A lone isoleucine stood amid the glycines of a long loop in the target, bacterial ribosomal RNA large subunit methyltransferase H. That loop and the adjoining helix formed most of the site for an 85-residue minibinder. All structures and effects described here were computed, not measured.

Target sequence: MKLHVISVGRLREAYFKAACDEYASRIRHYLPLEELEVPSATGDIGNGSGHGALRVEGESILRQVPKSSKLIAMDVRGERFTSEQVSQLLQAEMSASTQHLVFAIGGAWGLSPQLLETANLRLSLSSMTFPHELARLVLLEQIYRALTIWRGLPYHK

Starting binder: GNTNDENAAVYLSKQEDDDGDPYYWAAIEILDDQGESEIFVADERKIDPDQTEYEFEFEDDDGNVVAELEFDSDKGEYEVELFDQ

Predicted structure:
């Protein structure tokens, strides 16, 4: 199974990039991981609307989703998971021989309704709202934590 | 900004790559005769300090050019042309 994290926008702060790279490196000891960024469509130029910008971002993400994927939309209003439940999700997808497990993270305005409807699961890691850079870091840390739970390592207590 | 066709919505922004180098990114949403929309994303354009005009081509899945966008970065103006395919 290959993991994919597809995000709207780039990491601006070096400390977020360094931290995300650390957890991505740890994840890669267990599973292949691809990280992709699609541009934010909320720009100052053009005649498009804010709702249209979300549709454009959603389409940009969907184009990066491999065939035969399970798509998980990160959404604060989605189904709330504990760290143990995230581990159970990864284990279930590995047991089902899922080829690609894809996590999609929106920009400041979230993910498009179309992408949310297309997703196999809408997942929440917290009822709190985080800046997108911090949300990406939290997701990568929780994926790593879930893999340590799967392997029975002492990281998760 | 400017638009040349009421059946098209243009999304154009300045972005930065992983090295911090600036580029233009463009997408277009086109309405067909049945009122359905389709979204196309062009290849990015690196920003050159000596360049003020940028062209973007939008292609369907078969590689046919369905639209072109011309952007004047000095004026902040753009023109779009839609093609029948």
């Amino acid at each position: 199974m290959k993991l994919h994290v597809i995000s709207v926008g780039r990491l601006r702060e070096a400390y977020f990039k360094a931290a995300c790279d650390e957890y991505a490196s740890r994840i890669r000891h267990y599973l292949p991981l691809e990280e992709l960024e699609v541009p934010s469509a909320t720009g100052d130029i053009g005649n498009g609307s804010g709702h249209g910008a979300l549709r454009v971002e959603g389409e940009s993400i969907l184009r990066q989703v491999p065939k035969s994927s399970k798509l998980i939309a990160m959404d604060v209003r989605g189904e709330r998971f504990t760290s143990e439940q995230v581990s159970q999700l990864l284990q279930a997808e590995m047991s089902a021989s899922t080829q690609h497990l894809v996590f999609a993270i929106g920009g400041a305005w979230g993910l498009s309704p179309q992408l949310l409807e297309t997703a196999n699961l809408r997942l929440s890691l917290s009822s709190m709202t985080f800046p997108h850079e911090l949300a990406r870091l939290v997701l990568l840390e929780q994926i790593y934590r879930a893999l340590t739970i799967w392997r029975g390592l002492p990281y998760h207590k | 900004g400017n638009t040349n066709d009421e059946n098209a919505a243009v999304y154009l922004s300045k972005q930065e790559d992983d090295d911090g180098d600036p580029y233009y990114w463009a997408a277009i949403e086109i309405l067909d005769d049945q009122g359905e929309s389709e979204i196309f994303v062009a290849d990015e354009r690196k920003i050159d300090p000596d360049q003020t005009e940028y062209e973007f081509e939008f292609e369907d899945d078969d590689g046919n050019v369905v639209a072109e966008l011309e952007f004047d970065s000095d004026k902040g103006e753009y023109e779009v042309e839609l093609f029948d395919q």

The binder's first strand ran along the target loop around Ile45, while its second and third strands faced the helix bearing Arg55, Val56 and Arg63. Each step mutated the template, meaning the best binder up to that point.

## Step 1: E29F

With E29F in place, the target was predicted to be engaged far worse than by the template. Glu29, on the binder's second strand, had formed a salt bridge with target Arg55. Phenylalanine has no charge to offer, and the variant found no reliable pose, suggesting that the complex depended on this ion pair.

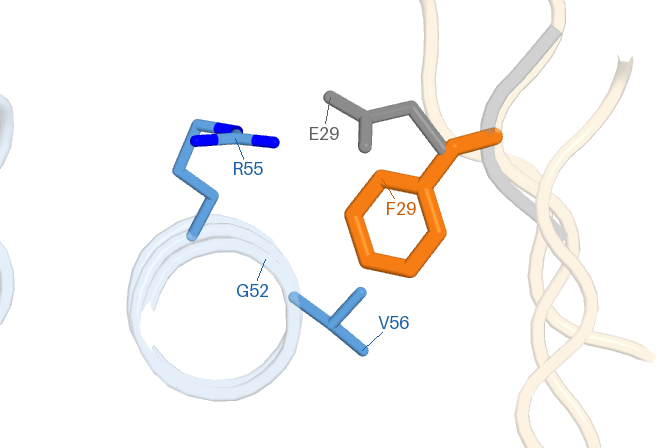
E29F on the template's pose near target Gly52, Arg55 and Val56, with the old side chain gray, the new one orange and target residues blue. Here and below, any dashes link polar atoms that lie close in one sampled model; the text follows the consensus of the predictions, so the two can differ.

## Step 2: A9V, L12I, Q15L, E29K

When these mutations were made, predicted recognition deteriorated sharply, leaving no dependable complex. Binder Leu12 had rested on target Ile45, and binder Gln15 had hydrogen-bonded to the backbone of target Ser40, which a leucine side chain cannot do. E29K also put a positive charge opposite target Arg55, a plausible but unisolated cause.

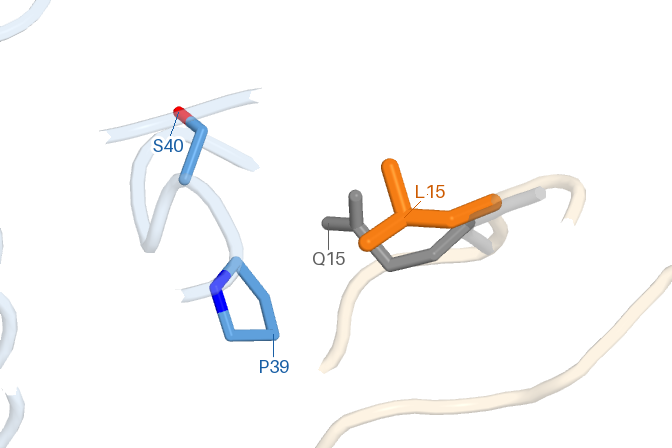
Q15L on the template's pose, beside target Pro39 and Ser40.

## Step 3: T3H, A8Y, L12F, V41Y

Against the template, this set was computed to be about equivalent, and it was not retained. Binder Tyr41 reached beyond target Arg63 to Val56, Glu59 and Ser60, hydrogen-bonding to the helix backbone. However, binder positions 8 and 12 lost their backbone hydrogen bonds to target Asn47 and Ile45, and binder Ile39 left target Glu59. Gains and losses may have cancelled.

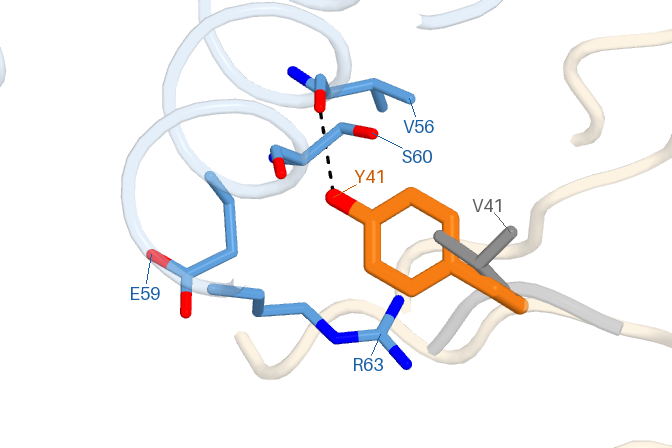
V41Y with target Val56, Glu59, Ser60 and Arg63.

## Step 4: G1S, A9Y, E29R, Y78K

These mutations were a large loss for predicted binding, and the binder could not be placed with confidence. E29R replaced the acidic partner of target Arg55 with a like charge. Y78K removed a ring that had lain against target Gly46 and hydrogen-bonded to the Asn47 backbone. Either could have contributed.

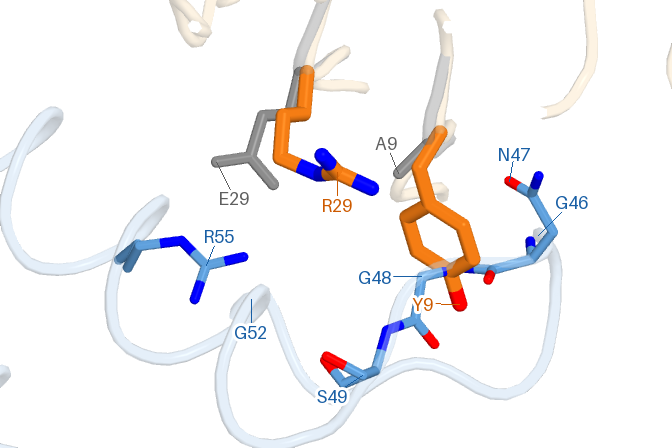
E29R and A9Y on the template's pose, near target Gly46 to Ser49, Gly52 and Arg55.

## Step 5: W25F

With W25F in place, the modelled binder engaged the target about as well as the template, which was kept. Phenylalanine on the second strand covered target Pro39, Ala41 and Val56, just as tryptophan had. The smaller ring apparently sufficed for this nonpolar patch.

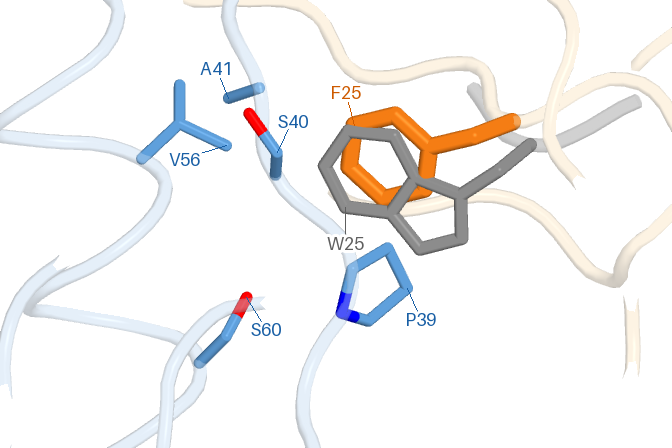
W25F among target Pro39, Ser40, Ala41, Val56 and Ser60.

## Step 6: A8W, Y11W, D17Y, Y78T

Once these mutations were introduced, recognition was predicted to deteriorate greatly, with no credible pose. Binder Tyr11 had nestled against target Gly48, Gly52, Ala53 and Val56, where loop met helix. Tryptophan may have fitted that space poorly, although threonine at binder position 78 also gave up the ring covering target Gly46.

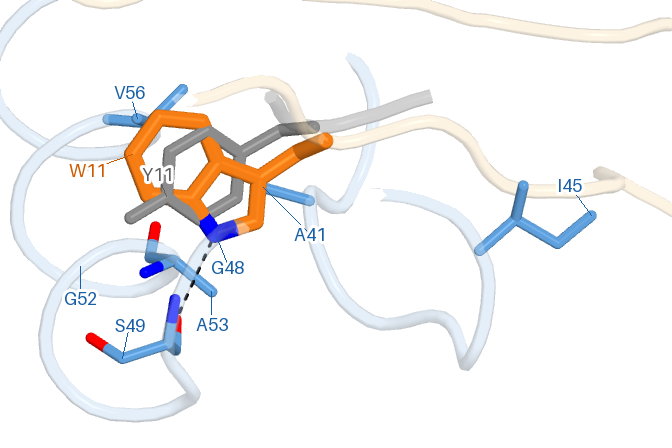
Y11W with target Ala41, Ile45, Gly48, Ser49, Gly52, Ala53 and Val56.

## Step 7: Y23M, A27T, V41R, F71L

Compared with the template, this variant was far weaker in the prediction, and its placement was uncertain. Binder Val41 had touched target Arg63, so an arginine there risked repulsion. F71L reduced a side chain that had helped cover target Ile45. The other two positions had only grazed the target.

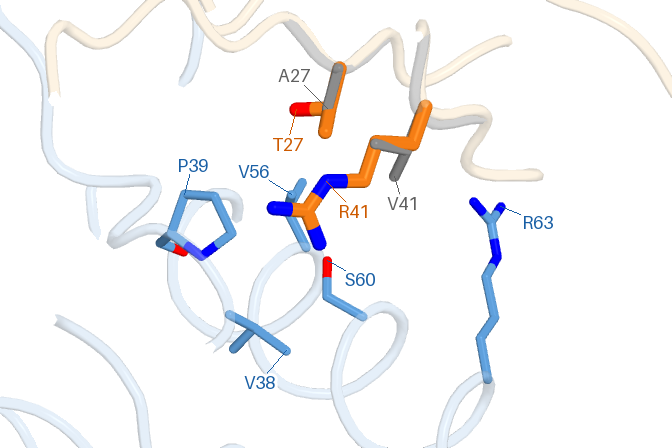
V41R and A27T on the template's pose, near target Val38, Pro39, Val56, Ser60 and Arg63.

## Step 8: A8T, E16T, E29Q, F40Q

This combination was a heavy loss for computed binding and gave no trustworthy complex. It removed the binder charges behind the salt bridges from Glu16 to target Arg10 and from Glu29 to target Arg55. Glutamine nearly preserves glutamate's shape, so the result was consistent with a need for charge at position 29, without proving it.

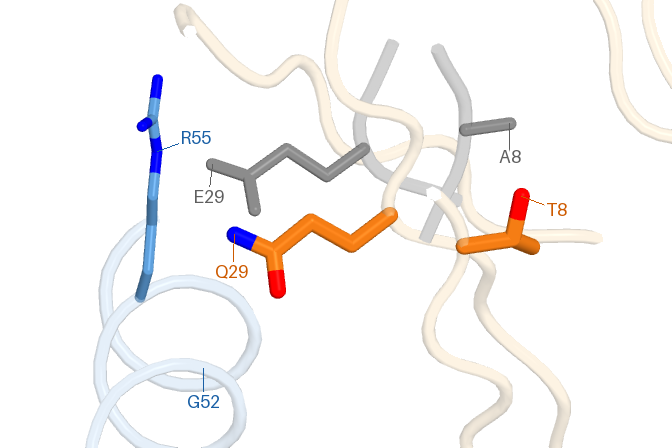
E29Q and A8T, shown with target Gly52 and Arg55.

## Step 9: Y11T, L12I, W25Y, E59K

With these mutations in place, predicted engagement was far worse than the template's, and no pose was convincing. Threonine was probably too short to replace binder Tyr11 between the target's loop and helix, though neighboring Leu12 and the ring at position 25 changed too. The binder's own Glu59 had made no steady target contact.

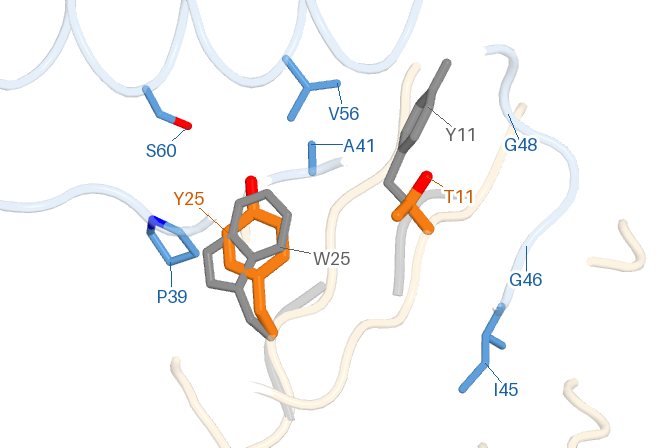
Y11T and W25Y on the template's pose, with target Pro39, Ala41, Ile45, Gly46, Gly48, Val56 and Ser60.

## Step 10: V41I

When V41I was made, predicted recognition improved, and the variant became the template. Valine on the binder's third strand had reached only target Arg63, whereas isoleucine also met Glu59 and Ser60. The extra carbon probably fitted more snugly against the aliphatic portions of these polar helix residues.

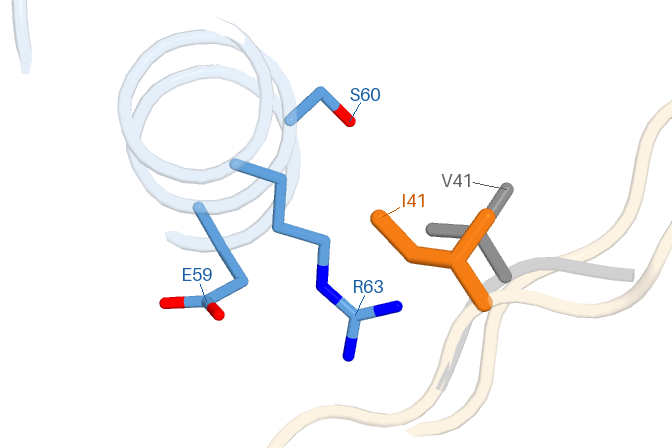
V41I against target Glu59, Ser60 and Arg63.

## Step 11: A9P, V10M, Y11L, D18N

Beside the new template, this set was predicted to be far weaker, with no well-defined complex. Binder Val10 had paired its backbone with target Asn47 and Gly48, and a proline just before it could have distorted the strand. Y11L also removed the ring and the hydroxyl, which in this template reached the backbone of target Ser49. Any benefit from neutralizing binder Asp18 near target Glu37 was hidden.

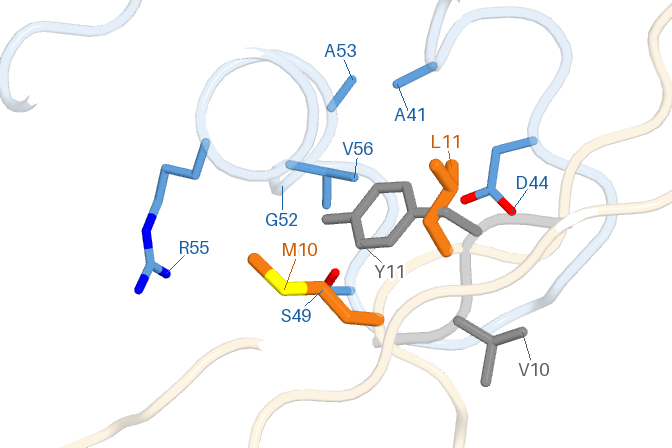
Y11L and V10M with target Ala41, Asp44, Ser49, Gly52, Ala53, Arg55 and Val56.

## Step 12: L12E, D17N, Y23T, F40M

These changes were a major loss for modelled binding, and the binder's position was left unresolved. L12E put a carboxylate where leucine had lain on target Ile45, and the cost of burying that charge was a likely contributor. Binder Asp17 had bonded to target Arg10 through its backbone, while binder Tyr23 and Phe40 had been marginal.

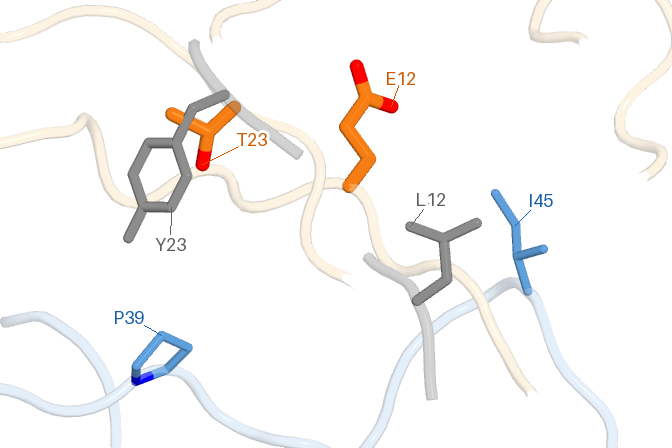
L12E and Y23T on the template's pose, near target Pro39 and Ile45.

## Step 13: A9E, Q15N, W25F, Y78W

With these mutations in place, the target was predicted to be engaged better than by the template, and all were carried forward. Binder Ala9 had only brushed the loop, but Glu9 formed a salt bridge with target Arg55. Binder Asn15 and Phe25 preserved their predecessors' contacts, and binder Ser13 gained a hydrogen bond to the target Ser40 backbone. Binder Trp78 lay against target Gly46 and Asn47, giving up tyrosine's hydrogen bond. The new ion pair was an appealing explanation, but no variant isolated it.

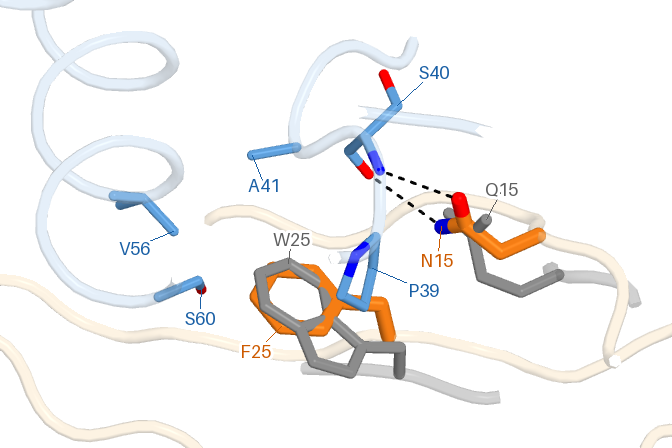
W25F and Q15N with target Pro39, Ser40, Ala41, Val56 and Ser60.

## Step 14: G20D

On making G20D, predicted recognition deteriorated, and the mutation was dropped. Binder Gly20 had skirted target Arg10, yet aspartate made no lasting contact with the target. Backbone hydrogen bonds from binder Asp17 to target Arg10 and from binder Leu12 to target Ile45 disappeared. Glycine may have allowed a backbone conformation that kept the first strand aligned.

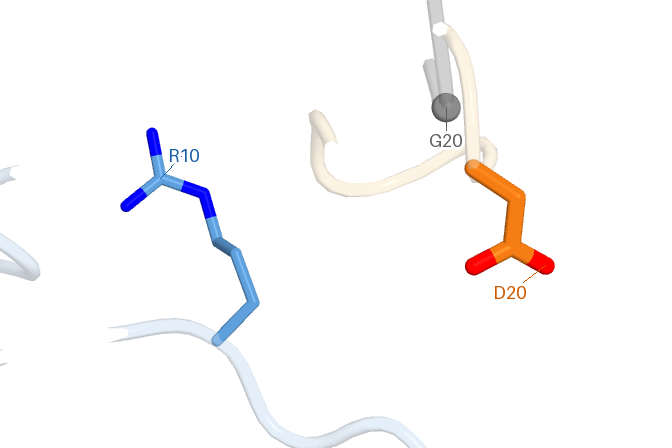
G20D near target Arg10.

## Step 15: F40Y

Relative to the template, F40Y was about equivalent in predicted binding and was not adopted. Binder Phe40 had scarcely reached target Arg63, and tyrosine made no steady contact, so the added hydroxyl apparently had nothing to offer the interface.

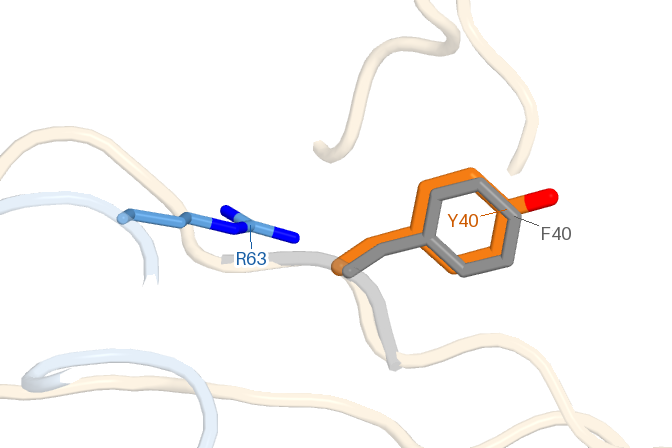
F40Y near target Arg63.

## Step 16: E9T, Y11E, L12I, A27I

This set was a severe loss for predicted binding and yielded no reliable pose. E9T removed a salt bridge to target Arg55, and Y11E placed a charge against a largely nonpolar surface. A27I added bulk where binder Ala27 already touched target Val56. L12I had also appeared in earlier unfavorable variants, but never alone.

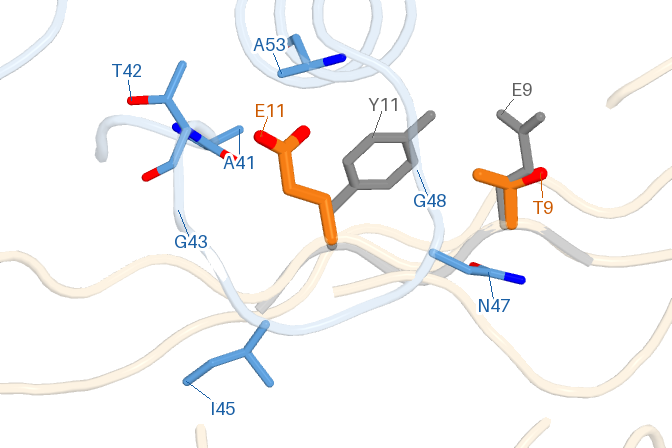
Y11E and E9T on the template's pose, with target Ala41, Thr42, Gly43, Ile45, Asn47, Gly48 and Ala53.

## What the target favored

The best design came from step 13 and carried A9E, Q15N, W25F, V41I and Y78W. It had a confidently modelled interface and was predicted to bind far better than the starting binder.

Final binder: GNTNDENAEVYLSKNEDDDGDPYYFAAIEILDDQGESEIFIADERKIDPDQTEYEFEFEDDDGNVVAELEFDSDKGEWEVELFDQ

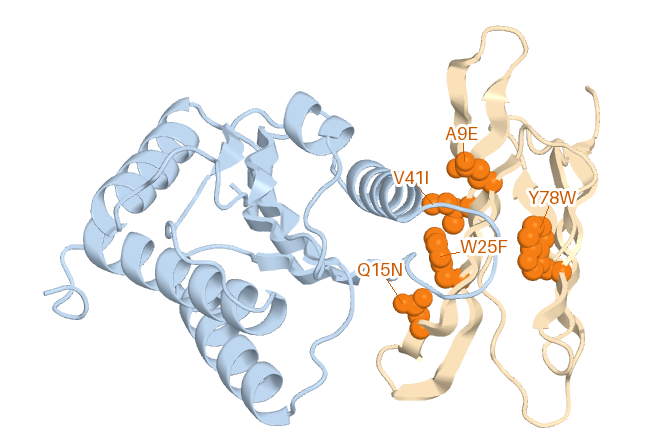
The final complex, with the target pale blue, the binder pale orange and the side chains that differ from the start as orange spheres.

The predictions favored a first strand hydrogen-bonded along the target's loop, with acidic side chains facing the target's arginines: binder Glu29 and Glu9 at Arg55, and binder Glu16 at Arg10. Of these, Glu29 had the only direct test.

Nonpolar contacts completed the interface. On the binder, the favored design had Tyr11 between the target's loop and helix, Leu12 and Phe71 on target Ile45, and an aromatic residue at 78 over target Gly46. Phenylalanine or tryptophan served at 25, while isoleucines at 39 and 41 lay along the helix, the latter outperforming valine.

The predictions argued against replacing binder Glu29 or putting aspartate in place of Gly20. More tentatively, since the evidence came from combined mutations, they disfavored replacing Tyr11, charging position 12, and setting positive side chains opposite target Arg55 or Arg63.